Target, the UPF0178 protein SYNTR_0995 from Bacillota: MKILVDADACPVKNLIEEIAENYQLLVVLVCNSHHIINSNYSKVMIVDDKSQSADIAILNNTNKGDIVITNDYGLAAVALGKGAFTINFSGVQYDLKTIDYLLMQRYVKQKARQSGQKVSGPKKRSDKNNIKFKSKLIKLIEENVNIT

Starting design, a 93-residue minibinder: NKIKKKLKKFFKFLLKMAEKGKFDLKAFDKAFAKILKPIKKSKDLSESTKNRLKFILDFFKAIIKNYPLSKEDLIRLIKLFSERAKDIVEADQ

Co-folded model of the target and the binder:
Amino acid sequence: MKILVDADACPVKNLIEEIAENYQLLVVLVCNSHHIINSNYSKVMIVDDKSQSADIAILNNTNKGDIVITNDYGLAAVALGKGAFTINFSGVQYDLKTIDYLLMQRYVKQKARQSGQKVSGPKKRSDKNNIKFKSKLIKLIEENVNIT
Amino acid sequence: NKIKKKLKKFFKFLLKMAEKGKFDLKAFDKAFAKILKPIKKSKDLSESTKNRLKFILDFFKAIIKNYPLSKEDLIRLIKLFSERAKDIVEADQ
């Protein structure tokens, strides 16, 4: 098991690395050439700015039983098809049921805004969001890898 | 259920085309247009179920057209979305 991260806008990079180090898991951080990331723990894979370069690199390096961390629903769906586990930066584990629900929520919000109704925007990230993500990632690792 | 049968035929057609290594995007587009009309016109499905089917099928189409898929990836995705579409119809209320 290794962890692959769509790292260009990842607010939880340090948290992922802290958790992965505790479980002795490899982390691959994929970022573009305009958002270079340094890490003492992770493998950093730098890709071109071209559309989907990060997605291609993640998918080409994703095996069955790996964890892919991304907010991109398309990348998550392809990774699920490969037999990987997928989680977003808010601690929501993907399956097509959750993707289906999230797509419907986006549609409902868009229609409400077009009608002039007030819709709550995304909240600023907090310590509670980080705790939710940490708890979910740890649970996902422990359920799907022999650590002991 | 008419829509469940039509969805099964649609995904079976795509799966056969993918397994032969001859996945034709023009044939896909024609089949995709043919499945959306009966879903929209269905009297047997709730509006919520029709909307869920439309969104998941549009998302499937977007993946096929925008992501680099190996033959094996394409086959896995067809099976995955086939099961999800079946579950959506079966959960109709």
């Amino acid at each position: 098991m290794k962890i692959l991260v769509d790292a260009d806008a990842c607010p939880v990079k340090n948290l992922i690395e802290e958790i992965a180090e505790n479980y002795q898991l490899l982390v691959v951080l994929v970022c573009n050439s305009h958002h270079i990331i340094n890490s003492n723990y992770s493998k950093v894979m730098i890709v071109d700015d071209k559309s989907q370069s990060a997605d291609i690199a993640i998918l080409n390096n994703t095996n069955k039983g790996d964890i892919v961390i991304t907010n991109d629903y398309g990348l998550a769906a392809v990774a699920l098809g490969k037999g990987a586990f997928t989680i977003n930066f808010s601690g929501v584990q993907y399956d097509l049921k959750t993707i289906d629900y999230l797509l419907m929520q986006r549609y409902v919000k868009q229609k409400a805004r077009q009608s002039g109704q007030k819709v709550s925007g995304p909240k600023k990230r907090s310590d509670k969001n980080n705790i939710k993500f940490k708890s979910k990632l740890i649970k996902l690792i422990e359920e799907n890898v022999n650590i002991t | 259920n008419k829509i469940k049968k039509k969805l099964k035929k649609f995904f079976k057609f795509l799966l056969k085309m993918a397994e032969k290594g001859k996945f034709d995007l023009k044939a896909f587009d024609k089949a995709f247009a043919k499945i959306l009309k009966p879903i929209k016109k269905s009297k047997d499905l709730s509006e919520s179920t029709k909307n869920r089917l439309k969104f998941i099928l549009d998302f499937f189409k977007a993946i096929i057209k925008n992501y680099p898929l190996s033959k094996e990836d394409l086959i896995r995705l067809i099976k995955l979305f086939s099961e999800r579409a079946k579950d959506i119809v079966e959960a109709d209320q």

The target site was largely helical. It combined nonpolar residues, including Ile56, Ala77, Val78, Leu96, Ile99, Leu103 and Met104, with the aromatic Tyr73 and Tyr107, the acidic Asp55, Asp72 and Asp100, and the basic Lys82 and Lys97. The binder engaged it through helix 3, helix 4 and the loop between them, and the starting design served as the initial running best. All structures and binding effects described here were computed, and would have to be confirmed by experiment.

## Candidate 1

Leu77→Val + Leu80→Ala was predicted to be strongly deleterious and was discarded. In helix 4, binder Leu77 had rested against target Val78, while binder Leu80 only grazed target Leu80, Gly81 and Leu96. The candidate could not be placed reliably on the target. Shortening both side chains may have hollowed out this nonpolar face.

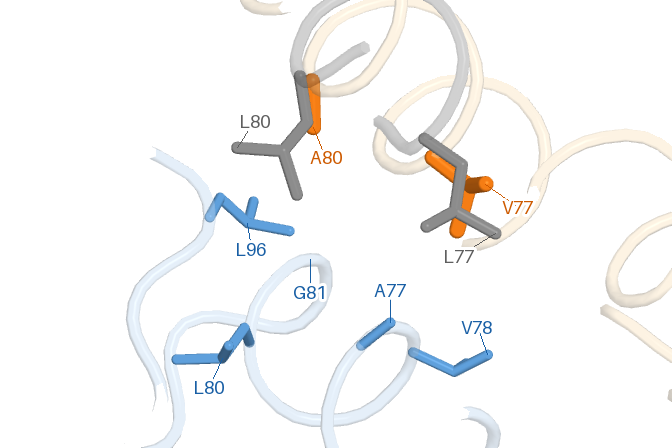
Leu77→Val + Leu80→Ala, with old side chains in gray, new ones in orange, and target residues including Val78, Leu80 and Leu96 in blue. Here and below, any dashes link polar atoms that lie close in one sampled model; the text follows the consensus of the predictions, so the two can differ.

## Candidate 2

Arg52→Tyr + Ile88→Ala was predicted to impair binding severely, and the starting design was retained. Binder Arg52 in helix 3 had made marginal contact with target Asp100, Tyr101 and Met104, as had Ile88 in helix 4 with Asp100. No convincing complex emerged, which such light contacts did not readily explain.

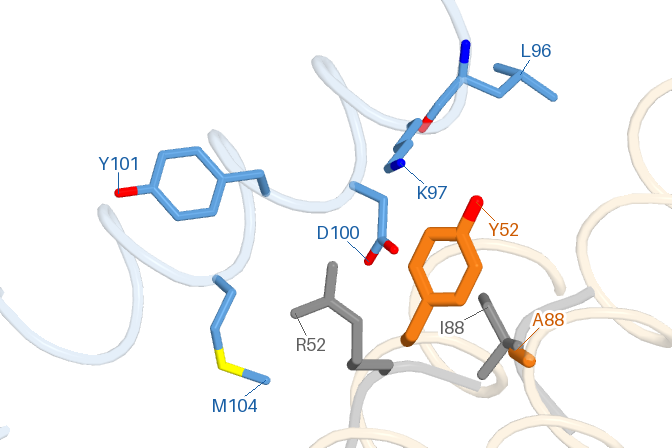
Arg52→Tyr + Ile88→Ala, overlaid on the earlier pose near target Asp100, Tyr101 and Met104.

## Candidate 3

Phe59→Leu was predicted to be neutral and was not adopted. From helix 3, binder Phe59 had packed against target Tyr73, Gly74, Ala77, Ile99 and Leu103. Leucine kept Tyr73, Ile99 and Leu103 but no longer reached Gly74 or Ala77. Its nonpolar bulk apparently sufficed, perhaps helped by gains elsewhere, such as binder Phe55 meeting target Leu103.

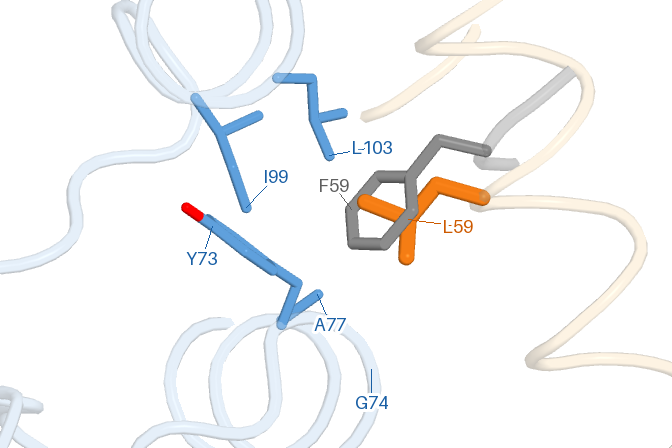
Phe59→Leu among target Tyr73, Gly74, Ala77, Ile99 and Leu103.

## Candidate 4

For Leu77→Ile + Leu80→Phe, the predicted effect was highly deleterious, so neither mutation was kept. The binder leucines had faced target Val78 and, loosely, Leu80, Gly81 and Leu96; their replacements gave no dependable binding mode. Together with candidate 1, this suggested that shape mattered as well as hydrophobicity, although both candidates also put a β-branched residue, less suited to helices, at position 77.

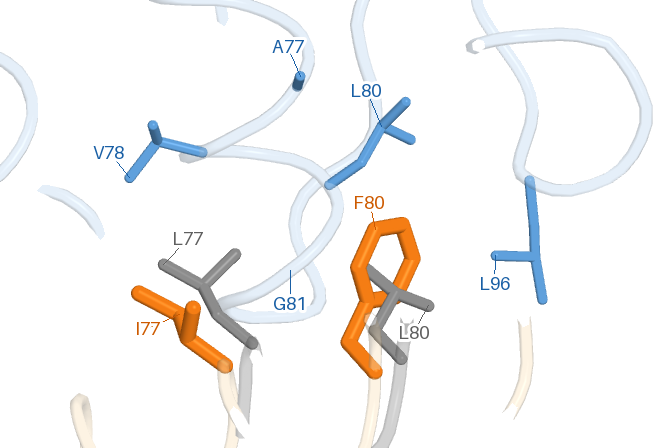
Leu77→Ile + Leu80→Phe beside target Ala77, Val78, Leu80 and Leu96.

## Candidate 5

Tyr67→Lys was predicted to improve binding and became the running best. In the binder loop, tyrosine had lain against target Asp55, Leu59, Gly74, Leu75 and Val78, with a hydrogen bond to the Leu75 backbone. Lysine gave up Leu59 and Leu75 but formed salt bridges with Asp55 and Asp72. Pairing a positive charge with these carboxylates probably outweighed the lost packing. Binder Pro68 also gained contact with target Gln52 and Asp55.

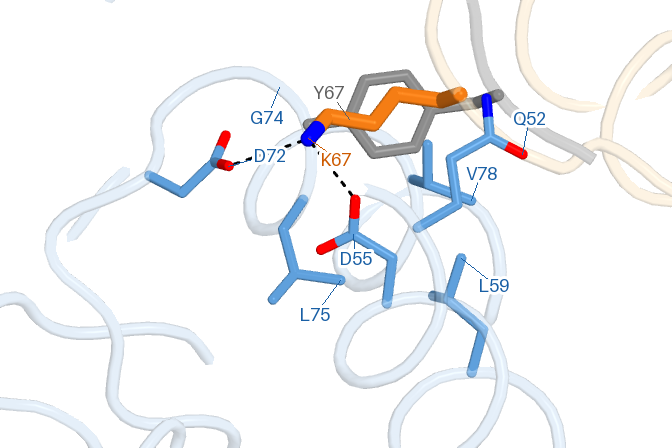
Tyr67→Lys with target Asp55, Asp72, Gly74, Leu75 and Val78.

## Candidate 6

Phe55→Tyr left predicted binding essentially unchanged and was not carried forward. Either ring at this helix 3 position packed against target Met104 and Tyr107. The added hydroxyl seemed to be tolerated without finding a useful partner.

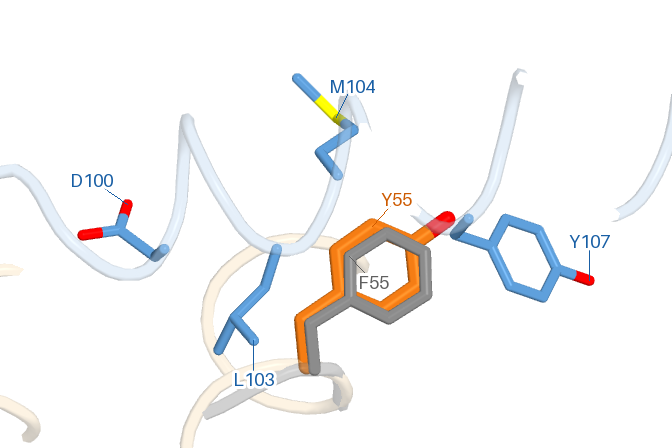
Phe55→Tyr next to target Met104 and Tyr107.

## Candidate 7

Pro68→Gly was predicted to be severely deleterious, leaving candidate 5 as the running best. The binder proline had sat against target Gln52, Asp55 and Ile56, and with glycine the binder's placement became uncertain. Glycine has no side chain to cover Ile56, and it may also have made the loop too flexible.

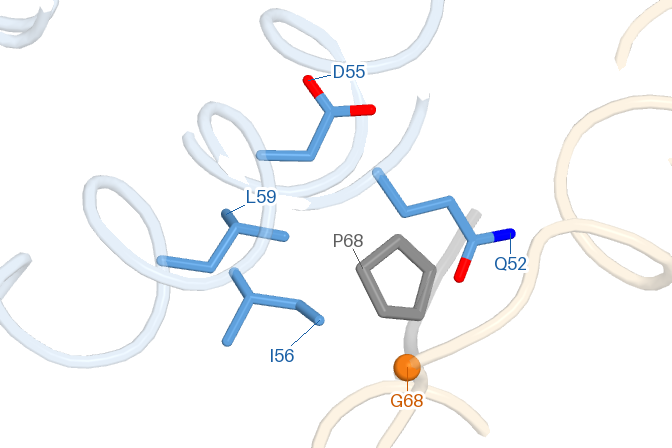
Pro68→Gly, overlaid on the earlier pose near target Gln52, Asp55 and Ile56.

## Candidate 8

Phe59→Met + Leu69→Ala was rejected, as it was predicted to impair binding greatly. Binder Phe59 had occupied the patch around target Tyr73, Ile99 and Leu103, and loop residue Leu69 had covered target Val78. No credible arrangement was found for the candidate. The earlier tolerance of leucine at position 59 cast suspicion on the truncation of Leu69, but neither mutation was tested alone.

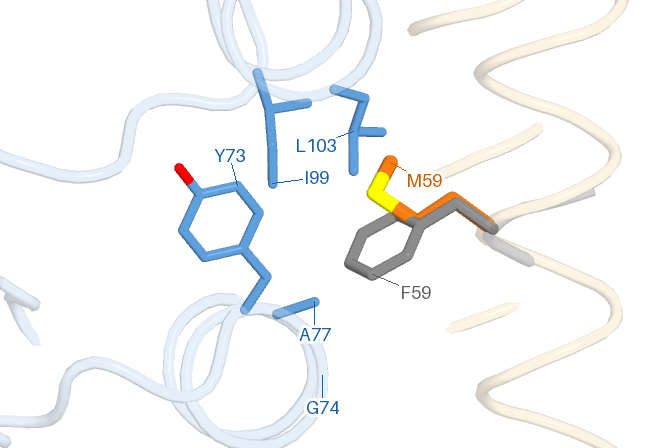
Phe59→Met, overlaid on the earlier pose among target Tyr73, Ile99 and Leu103.

## Candidate 9

Arg84→Ile was predicted to be strongly deleterious and was dropped. From helix 4, the binder arginine had formed a salt bridge with target Asp100, hydrogen-bonded to the backbone of Leu96 and Lys97, and packed against Lys97. Isoleucine can supply neither the charge nor those hydrogen bonds, which probably explained why no well-defined complex remained.

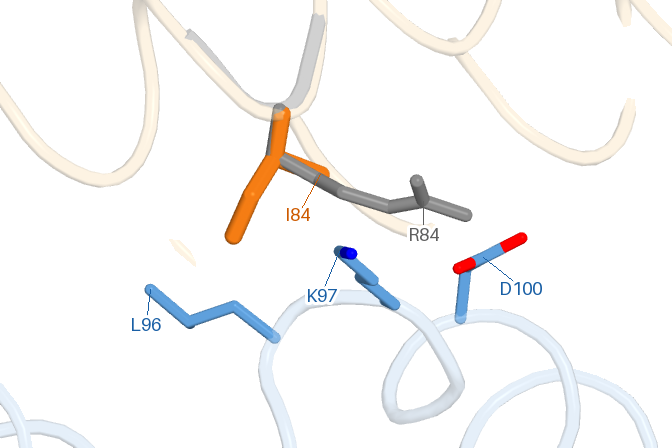
Arg84→Ile, overlaid on the earlier pose beside target Leu96, Lys97 and Asp100.

## Candidate 10

Lys67→Thr + Arg76→Leu was predicted to impair binding sharply, and the running best stood. Binder Lys67 had paired with target Asp55 and Asp72. Arg76 in helix 4 had hydrogen-bonded to the backbone of target Gly81, while lying close to the likewise positive Lys82. The candidate had no reliable pose. Loss of the lysine's salt bridges was a plausible cause, though Leu76 may have contributed.

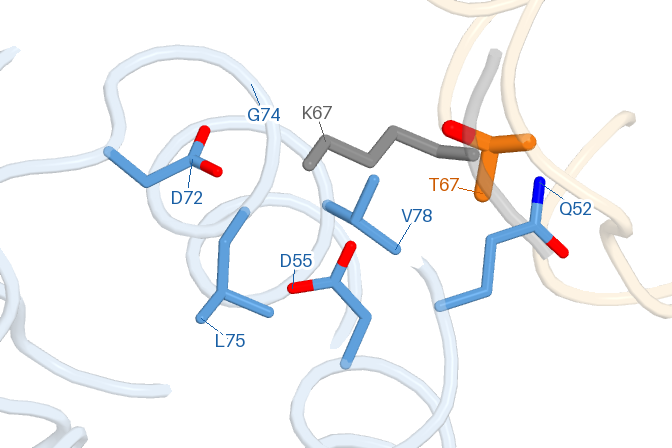
Lys67→Thr, overlaid on the earlier pose near target Asp55, Asp72 and Gly74.

## Candidate 11

Phe59→Asn was predicted to be deleterious and was set aside. The binder asparagine still touched target Tyr73 and Leu103, but lost the ring's contacts with Gly74, Ala77 and Ile99. Because leucine had been neutral here, the penalty probably came from placing a small polar amide in nonpolar surroundings.

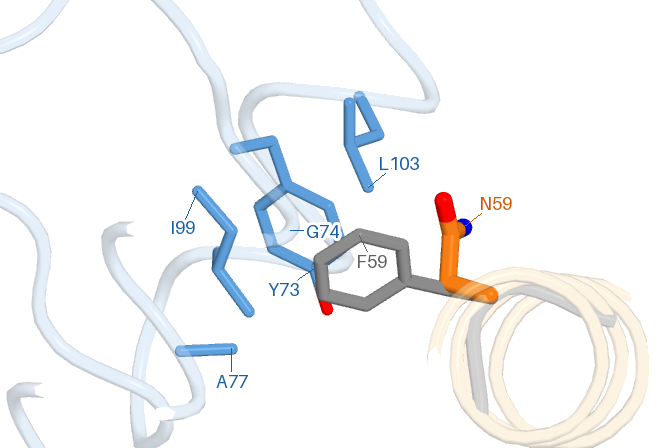
Phe59→Asn among target Tyr73, Ala77, Ile99 and Leu103.

## Candidate 12

With Phe59→Leu + Pro68→Gly, binding was predicted to be greatly impaired, and the pair was discarded. Binder Phe59 had packed around target Tyr73 and Ile99, and Pro68 against Gln52, Asp55 and Ile56; the candidate could not be positioned with confidence. Glycine was the likely cause, since it had the same effect alone, whereas Leu59 had been neutral in the starting design.

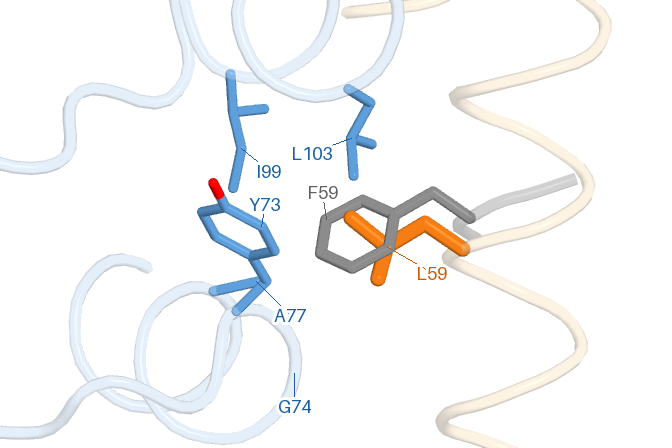
Phe59→Leu with target Tyr73, Gly74, Ala77, Ile99 and Leu103.

## Candidate 13

Lys67→Ser + Leu77→Ala was predicted to be highly deleterious and was not retained. Serine is too short and lacks the charge to reproduce the binder lysine's salt bridges with target Asp55 and Asp72, while alanine offers little of Leu77's packing against target Val78. Either loss could have accounted for the absence of a trustworthy complex.

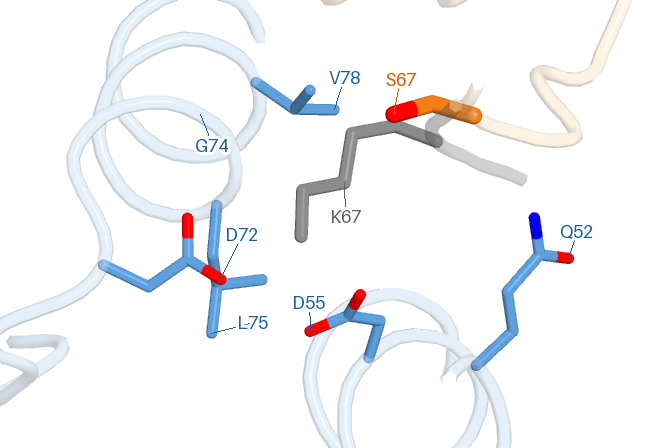
Lys67→Ser, overlaid on the earlier pose near target Asp55, Asp72 and Val78.

## Candidate 14

Asn51→Asp + Arg76→Asn was predicted to be beneficial and replaced the running best. Binder position 51, in helix 3, had no persistent target contact before or after. Asn76 stayed against target Gly81, giving up the arginine's backbone hydrogen bond and its approach to Lys82. Binder Leu80 gained packing with target Leu80, and binder Phe81 with target Ala77, while Arg52 lost target Tyr101. Relief of repulsion from Lys82 may have helped, but the mutations were not separated.

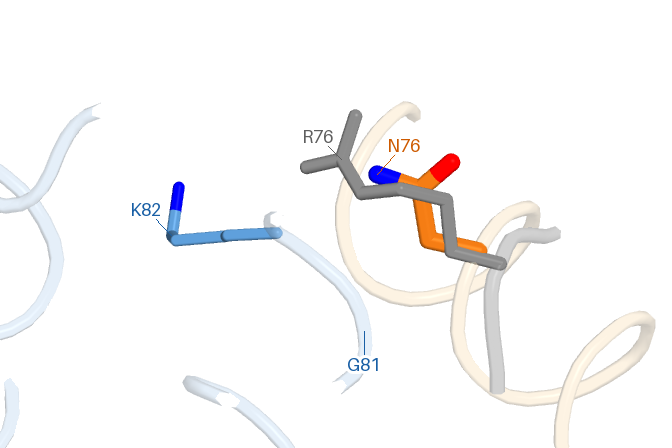
Arg76→Asn beside target Gly81 and Lys82.

## Candidate 15

Lys67→Asn + Arg84→Glu was predicted to impair binding severely, so candidate 14 remained the running best. The mutations removed the salt bridges from binder Lys67 to target Asp55 and Asp72, and from Arg84 to Asp100. No clear binding mode survived. Glutamate would also be expected to repel Asp100, although the individual effects were unresolved.

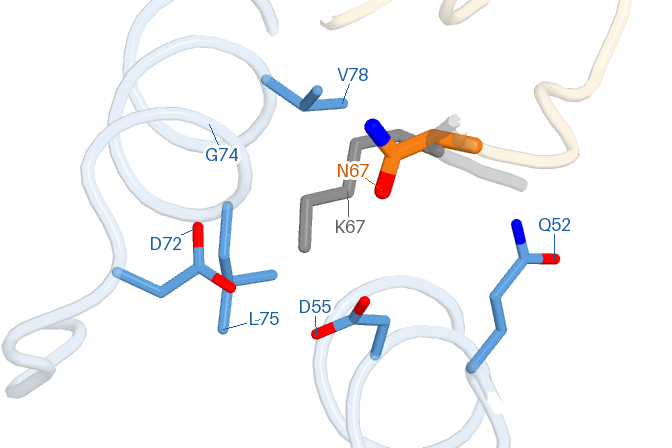
Lys67→Asn, overlaid on the earlier pose near target Asp55 and Asp72.

## Candidate 16

Phe55→Val + Pro68→Phe was predicted to improve binding and became the running best. Binder Val55 kept target Met104 and Tyr107 and added Leu103. Phe68 still packed against target Ile56 and made a backbone hydrogen bond to Gln52, in place of the proline's packing with Gln52 and Asp55. Binder Asp51 now reached target Tyr107, and binder Arg52 and Ile56 met target Asp100. The smaller valine may have let helix 3 settle closer, but neither mutation could be credited alone.

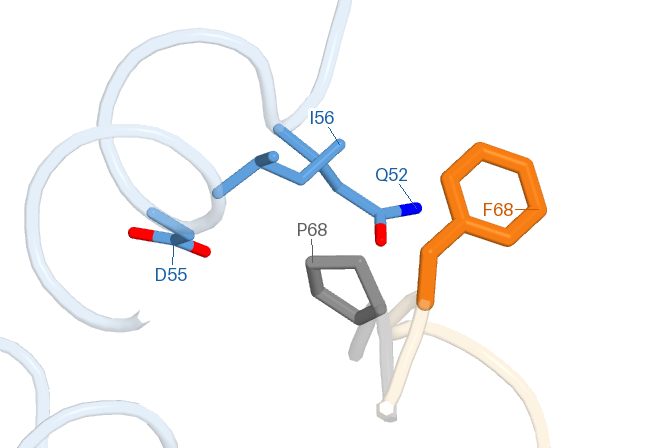
Pro68→Phe with target Gln52, Asp55 and Ile56.

## Final design and target preferences

Candidate 16 was the best overall, with a confidently modelled interface and a large predicted improvement over the start. It carried Asn51→Asp + Phe55→Val + Tyr67→Lys + Pro68→Phe + Arg76→Asn.

Final sequence: NKIKKKLKKFFKFLLKMAEKGKFDLKAFDKAFAKILKPIKKSKDLSESTKDRLKVILDFFKAIIKNKFLSKEDLINLIKLFSERAKDIVEADQ

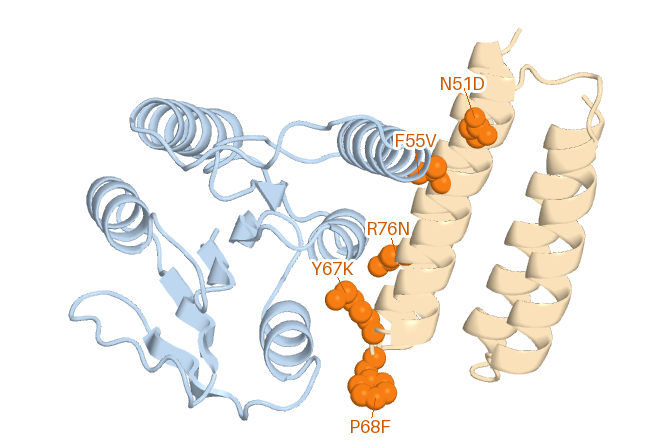
The final complex, with the target in pale blue, the binder in pale orange and the side chains that differ from the start as orange spheres.

The predictions favored positive binder side chains opposite the target's aspartates: Lys67 for Asp55 and Asp72, and Arg84 for Asp100, which Arg52 also paired with in the final model. Near target Lys82, the preferred design had an acidic Asp73 and an uncharged Asn76.

Between these charges, the predictions favored a sizeable hydrophobic residue at binder position 59, phenylalanine or leucine, against target Tyr73, Ile99 and Leu103. Position 55 accepted an aromatic ring or valine against target Met104 and Tyr107, and position 68 accepted proline or phenylalanine against target Ile56. Binder Leu69, Leu77, Leu80 and Phe81 covered the surface around target Ala77, Val78 and Leu96; the leucines appeared worth keeping, although they were changed only in paired mutations.

The clearest changes to avoid, according to the predictions, were glycine at binder position 68, a small polar residue at 59 and loss of the arginine at 84. Short uncharged residues at 67 were also disfavored, though each was tested alongside another mutation.